An Antibody Fv on an Anti-Sigma Factor Antagonist: A Study in Interface Chemistry

The target is an anti-sigma factor antagonist from Streptosporangiaceae. The antibody Fv covers a mostly helical surface that combines two kinds of chemistry: a greasy strip with a few small polar residues, and a neighbouring patch rich in arginine, with an exposed tyrosine and a short loop. All structures and binding outcomes described here are computed, not measured.

Target sequence: MTSQRQHLPVLAVSATLRDGVSIIHVAGELDLATAPTLRRHLRAATLPSAPPVLIVDVREVSFCDSVGLSELVLALHRSQTGGQRPMLSGQHRSLERPLYRTGLHNAFERHASCDAALRQVGVEAD

Starting design, VH and VL: VH: EVQLQQSGAELVRPGALVKLSCKASGFTVIYVFIHWVKQRPEQGLEWIGWILPFLDNTIYDPRFRGKASITADTSSNTAYLQLSSLTSEDAAVYYCATGLDLLNDDLDYWGQGTTLTVSA VL: DIQMTQSPSSLFASLGGKVTITCKASQDIFNYLAWFQHKPGKGPRLLIHYANELQPGIPSRFSGSGSGRDYSFSISNLEPEDIATYYCLQTNPYDTFGGGTKLEIK

Modelled complex:
Amino acid sequence: MTSQRQHLPVLAVSATLRDGVSIIHVAGELDLATAPTLRRHLRAATLPSAPPVLIVDVREVSFCDSVGLSELVLALHRSQTGGQRPMLSGQHRSLERPLYRTGLHNAFERHASCDAALRQVGVEAD
Amino acid sequence: EVQLQQSGAELVRPGALVKLSCKASGFTVIYVFIHWVKQRPEQGLEWIGWILPFLDNTIYDPRFRGKASITADTSSNTAYLQLSSLTSEDAAVYYCATGLDLLNDDLDYWGQGTTLTVSA
Amino acid sequence: DIQMTQSPSSLFASLGGKVTITCKASQDIFNYLAWFQHKPGKGPRLLIHYANELQPGIPSRFSGSGSGRDYSFSISNLEPEDIATYYCLQTNPYDTFGGGTKLEIK
Repeated sequence: MTSQRQHLPVLAVSATLRDGVSIIHVAGELDLATAPTLRRHLRAATLPSAPPVLIVDVREVSFCDSVGLSELVLALHRSQTGGQRPMLSGQHRSLERPLYRTGLHNAFERHASCDAALRQVGVEAD
Repeated sequence: EVQLQQSGAELVRPGALVKLSCKASGFTVIYVFIHWVKQRPEQGLEWIGWILPFLDNTIYDPRFRGKASITADTSSNTAYLQLSSLTSEDAAVYYCATGLDLLNDDLDYWGQGTTLTVSA
Repeated sequence: DIQMTQSPSSLFASLGGKVTITCKASQDIFNYLAWFQHKPGKGPRLLIHYANELQPGIPSRFSGSGSGRDYSFSISNLEPEDIATYYCLQTNPYDTFGGGTKLEIK
């Protein structure tokens, strides 16, 4: 076996920039081991120089524990207090109760898809 | 090791105000719910409310609104329960508790309890 | 606000026997229900979470079942250390304890 197979990412995070929007696509597992990767991208997306709208797309998240959820929620809160307009898109039913229990179901804009979120701010989805 | 260390027993006068503390070790309170629970022998366990410190978000059982105030100081890793306008009905053991898990917060860690006595 | 109705309020049972305690929620709580044991002078001890999942270190003679609004908790092969007050707790979306069940063993 090669070390490359042992380094296949369990979490993939990518950023897409659109007219005043930063889109953070999150795919895979959010947990203690992958939280630093997510944190790095989300900190970059919440810098003062970042676009005024932040979309965190979680449609491709396959697993999320409390550490991963905490990183996500902290980043959205940091975005909001920093003057950005954070949005969560593509959330699974498994994230719905934690958002509701924390009171965050009313704290952030939530959209069924990244395309829906983009339409809300007047940016072409394609 | 996860621990919740509560402040010592309190003896207070009716009408007074008291602030109870719950210091966490082995984890940071920032990202978890910290709950407060009232226990009287004949009334059982009563949930007071929780705080989620990084959002400074609190929820209270309606019976404790106006009576209880829950706060946290993340720099000292401590949660607080303040009780105002004390009466004999407030005499109880008070617990702090947490589940350490935003997804499944089932209160599996408890402090040792603080006894509050309200003297006439 | 969700109400939790726990029955019975007290029980007497024999060593080696079995008891069953019920909790009924005023609305569907989707299995977000826990069972606690509370003994004098100690903090409550979590026995079961998510309606039927036993905590590590808890003997298999403790069990939970149910769904929707109706939940049950049973202790089989009762031992003297099982003398306690038992509580259900719903956590969806906030928290409500049941009224408690005081178990006496004779």

Numbering runs sequentially along each chain. In the starting model, VH covers the greasy strip: Y31 and F54 reach target L74, L55 lies against target H77 and L104, and L102 and L103 meet target L69. VH F33 and W50 rest on target R101 and T102. VL takes the other side, where Y32 lies on target R97, P93 covers target Y100, and D95 forms a salt bridge with target R101, as does VH D105. This design is the first incumbent.

1. The predicted effect of VL Y32→F on binding, judged against the incumbent, is a reduction. Y32 sits in CDR-L1, where its ring lies on target R97. The substitution removes only the hydroxyl, yet F32 has no reliably modelled position against the target. The polar edge of tyrosine probably helps beside a charged arginine, though the contacts alone do not prove it. The incumbent stays.

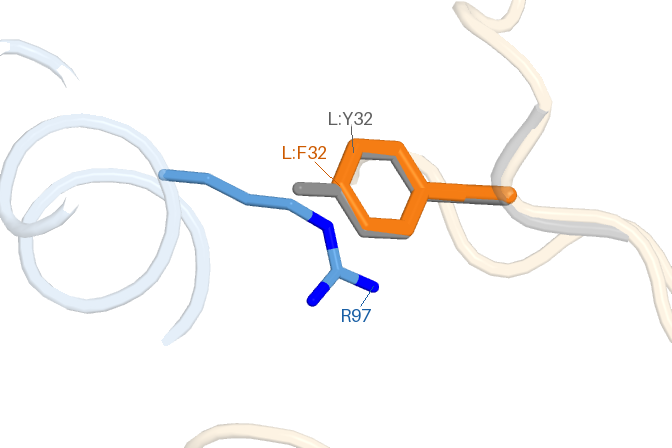
VL Y32→F beside target R97, with the old side chain in gray, the new one in orange and the target's residues in blue. Only one of the repeated predictions is pictured each time, with dashes for its possible hydrogen bonds; only those that persist from model to model count as bonds in the text.

2. Predicted binding verdict, N57→D in VH: worsened. N57, in CDR-H2, uses its side chain to hydrogen-bond the backbone of target T102. Aspartate is almost the same size but carries a negative charge, and the model gives it no dependable contact. The likely inference is that a charged acid is a poor stand-in for the neutral amide here. The incumbent stays.

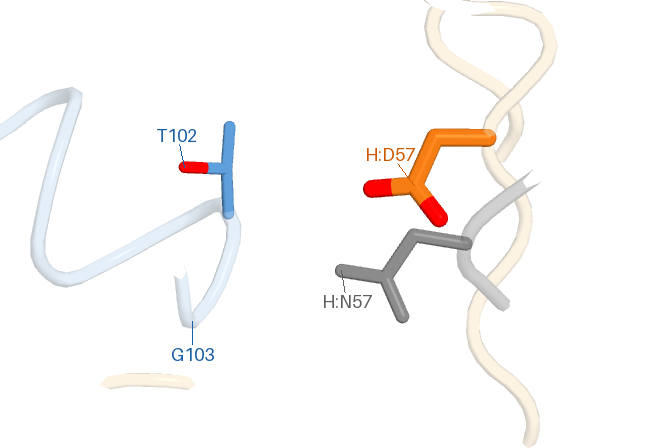
VH N57→D beside target T102 and G103.

3. Predicted binding by the VL P93→V mutant trails that of the incumbent by a wide margin. P93, in CDR-L3, lies against target Y100, while its backbone hydrogen-bonds target R101. V93 is also nonpolar, but neither contact is reliably modelled for it. Greasiness alone therefore seems insufficient, and the compact ring of proline may be what suits the tyrosine. The incumbent stays.

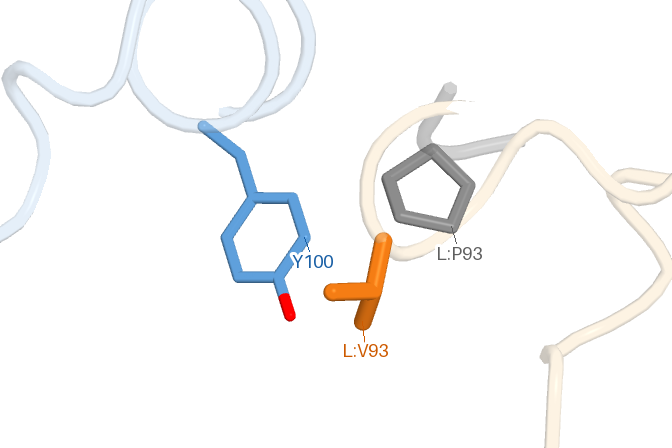
VL P93→V beside target Y100.

4. The predicted effect of VH L55→S with VL Y32→E on binding, judged against the incumbent, is a large reduction. L55, in CDR-H2, covers target H77 and L104, and Y32 covers target R97. Neither S55 nor E32 has a trustworthy placement. Serine is too small and polar to replace leucine's greasy surface, which may account for part of the loss, but the two substitutions come together and their shares cannot be separated. The incumbent stays.

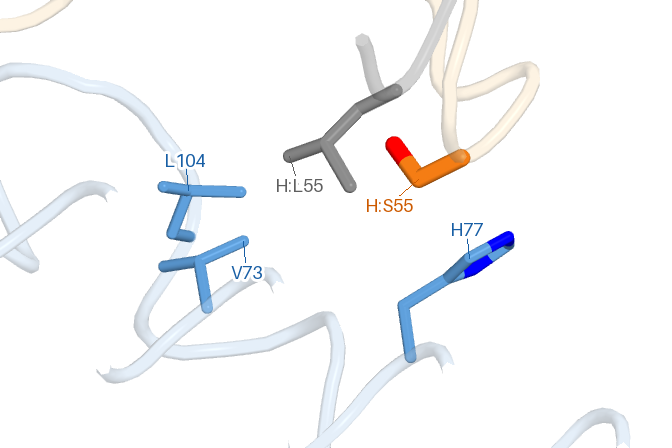
VH L55→S beside target V73, H77 and L104.

5. Predicted binding verdict, F33→Y and D105→E in VH: worsened. F33, in CDR-H1, touches target R101 and T102; Y33 keeps only T102. D105, in CDR-H3, forms a salt bridge with target R101; the longer E105 pairs with target R97 instead and merely lies against R101. The pair may disturb a well-fitted arginine site, but this mutant does not show which substitution is responsible. The incumbent stays.

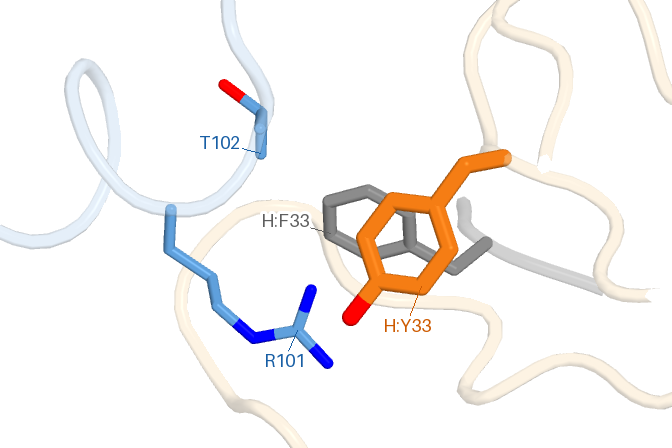
VH F33→Y beside target R101 and T102.

6. Predicted binding by the VL Y32→D mutant trails that of the incumbent. An acid facing target R97 looks attractive on charge alone, yet D32 has no dependable contact in the model, whereas Y32 lies across that arginine. Aspartate is short and has no ring, so it probably cannot replace the tyrosine's broad surface. The incumbent stays.

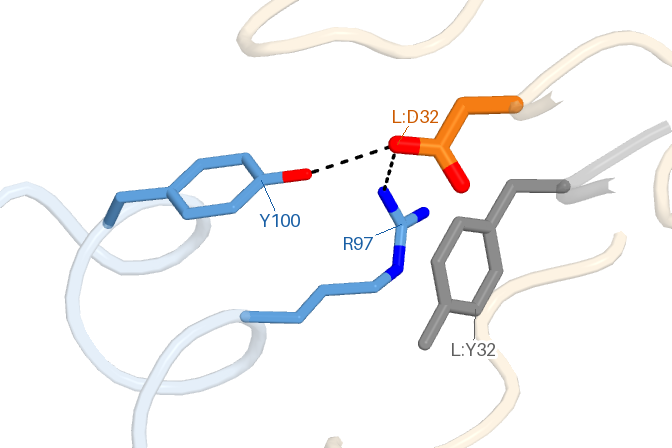
VL Y32→D beside target R97 and Y100.

7. The predicted effect of VH N57→K on binding, judged against the incumbent, is an improvement. K57 keeps the side-chain hydrogen bond to the backbone of target T102. Elsewhere, VL T91 now touches target R101 and VL N92 touches target Y100, while VH W50 loses its contact with R101. Lysine's length and positive charge appear compatible with this loop, unlike aspartate's negative charge. K57 is carried forward in the new incumbent.

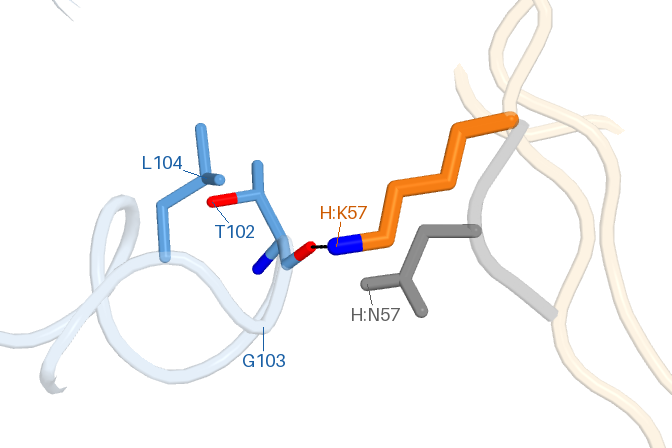
VH N57→K beside target T102, G103 and L104.

8. Predicted binding verdict, P93→S in VL: worsened. In the incumbent P93 covers target Y100 and its backbone hydrogen-bonds R101. S93 retains only a marginal touch on Y100, and the neighbouring contacts from T91 to R101 and from N92 to Y100 disappear. Serine is small and polar, so it probably offers the tyrosine too little nonpolar surface. The incumbent stays.

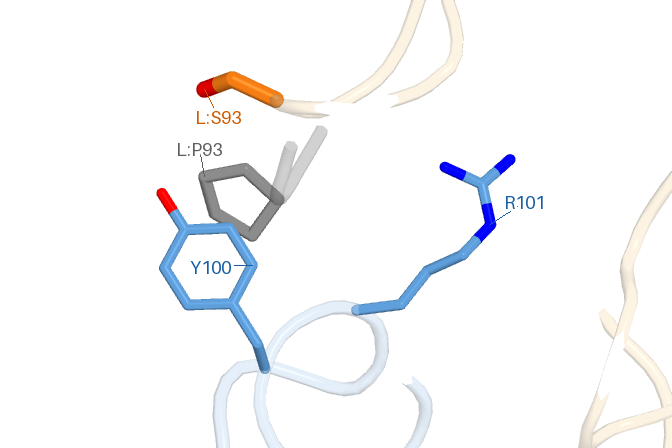
VL P93→S beside target Y100 and R101.

9. Predicted binding by the VH H35→E mutant trails that of the incumbent. H35, in CDR-H1, makes only slight contact with target R101. E35 forms a salt bridge with it, and VH D105 gains one with target R97, while VL T91 loses its contact with R101. The new charge pairs should look favourable, so the contacts do not explain the loss; a cost of placing another charge here is one possibility. The incumbent stays.

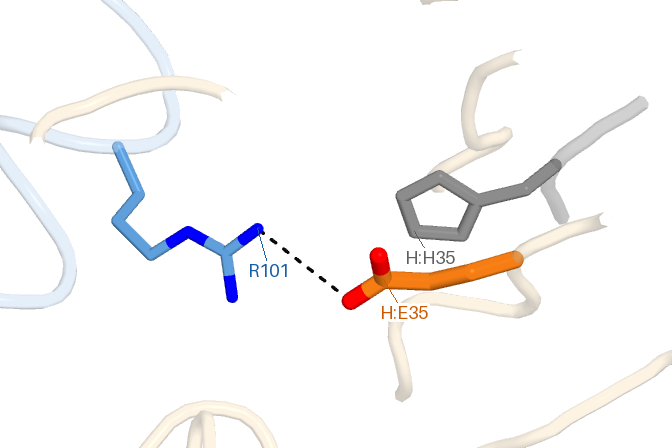
VH H35→E beside target R101.

10. The predicted effect of VH Y31→N with F54→L on binding, judged against the incumbent, is an improvement. Y31 lies on target S70, and N31 hydrogen-bonds it instead. F54 touches target S70, V73 and L74; L54 keeps S70 and L74. Other contacts shift, with VH L103 gaining S66 but losing P98, L52 losing T102 and L102 losing S66. Smaller side chains may simply fit this strip better, but neither substitution can be credited separately. N31 and L54 join K57 in the new incumbent.

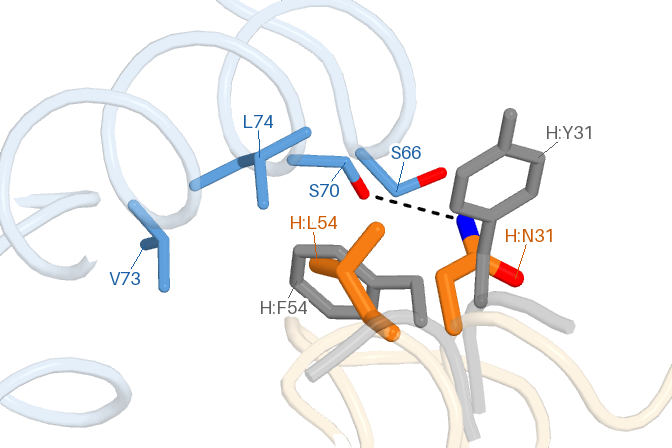
VH Y31→N and F54→L beside target S66, S70, V73 and L74.

11. Predicted binding verdict, W50→S in VH: worsened, and severely. W50, in CDR-H2, lies on target T102. S50 makes no lasting contact, and three others vanish: the hydrogen bonds from N31 to S70 and from K57 to the backbone of T102, and L103's contact with S66. Replacing a large aromatic side chain with a tiny polar one probably leaves a gap in the interface. The incumbent stays.

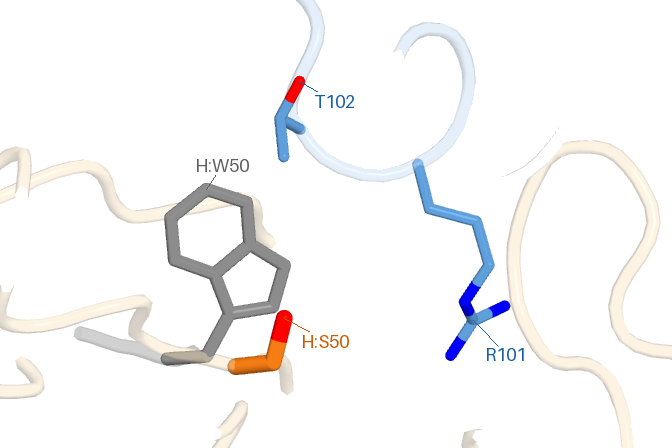
VH W50→S beside target R101 and T102.

12. Predicted binding by the VH L55→I mutant surpasses that of the incumbent. I55 keeps L55's contacts with target V73, L74 and H77, and exchanges T102 for L104. W50 regains R101, L52 regains T102 and L54 regains V73. The hydrogen bonds of N31 and K57 are lost, as is VL N92's contact with Y100. Since leucine and isoleucine are equally greasy, the difference probably lies in shape. I55 is carried forward, with N31, L54 and K57, in the new incumbent.

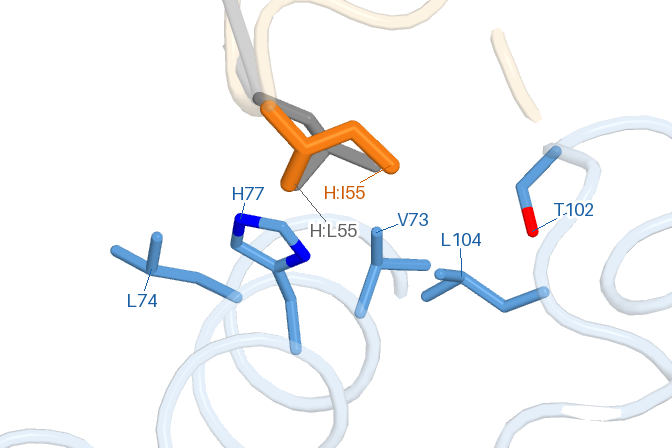
VH L55→I beside target V73, L74, H77, T102 and L104.

13. The predicted effect of VH L103→I with VL P93→S on binding, judged against the incumbent, is a large reduction. I103, in CDR-H3, keeps L103's contacts with target D65, L69 and P98 and adds S66, while VH D101 gains a hydrogen bond to S66. S93 again only grazes Y100 and loses the backbone bond to R101. F33 and W50 also lose R101, and L52 loses T102. The loss of proline's nonpolar surface is a plausible contributor, but the share due to I103 remains unknown. The incumbent stays.

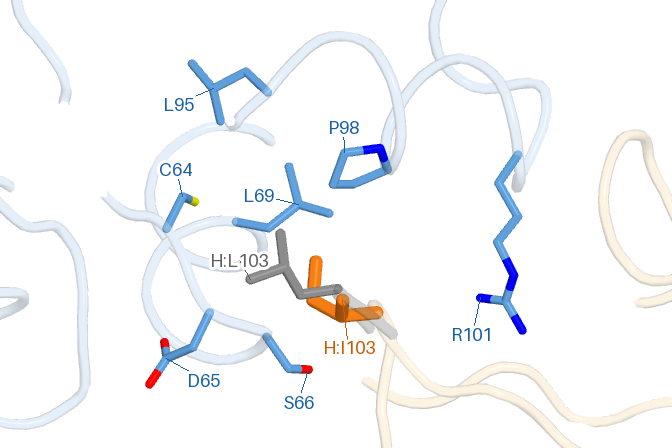
VH L103→I beside target D65, S66, L69 and P98.

14. Predicted binding verdict, L103→F in VH: steady. L103 touches target D65, L69 and P98; F103 keeps all three and adds C64, S66 and L95. The larger ring covers more surface without a predicted gain, so contact breadth alone does not seem to set the outcome here. The incumbent stays.

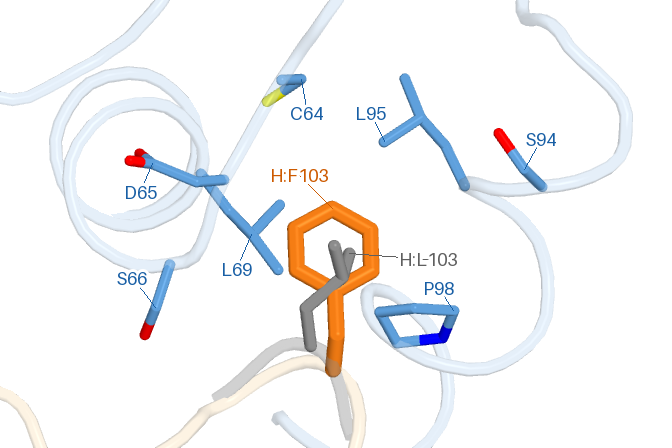
VH L103→F beside target C64, D65, S66, L69, L95 and P98.

The best design overall is thus the mutant from paragraph 12, carrying N31, L54, I55 and K57 in VH and an unchanged VL. Its binding is predicted to be far better than that of the starting design.

Final design, VH and VL: VH: EVQLQQSGAELVRPGALVKLSCKASGFTVINVFIHWVKQRPEQGLEWIGWILPLIDKTIYDPRFRGKASITADTSSNTAYLQLSSLTSEDAAVYYCATGLDLLNDDLDYWGQGTTLTVSA VL: DIQMTQSPSSLFASLGGKVTITCKASQDIFNYLAWFQHKPGKGPRLLIHYANELQPGIPSRFSGSGSGRDYSFSISNLEPEDIATYYCLQTNPYDTFGGGTKLEIK

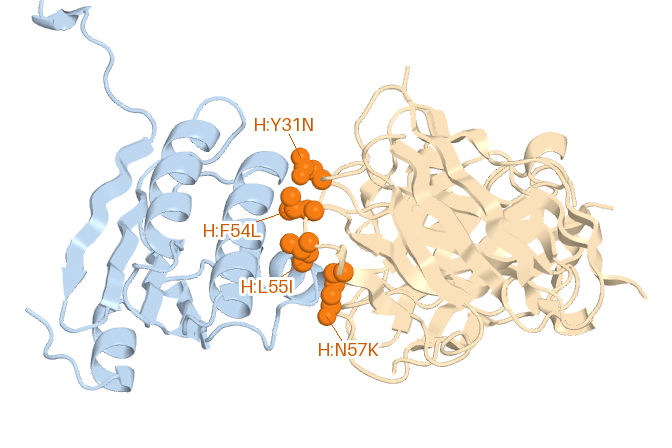
The whole final complex, with the target in pale blue, the binder in pale orange and the side chains that differ from the start as orange spheres.

What does this target want from a binder? The predictions favor a greasy VH surface over target V73, L74 and H77, with isoleucine at position 55 and leucine acceptable at 54, although L54 was tested only alongside N31. They favor a large aromatic at VH 50, and lysine rather than aspartate at VH 57. At VH 103, leucine and phenylalanine appear equivalent, while isoleucine is unresolved. On the arginine and tyrosine side, they favor keeping tyrosine at VL 32 and proline at VL 93. VH D105 and VL D95 both pair with target R101 in the final model; D95 was never varied, and D105 only together with F33, so keeping all three is the cautious choice. The things to avoid are serine at VH 50 or VL 93, acids at VL 32 or VH 57, and the assumption that an added salt bridge must help, as E35 shows.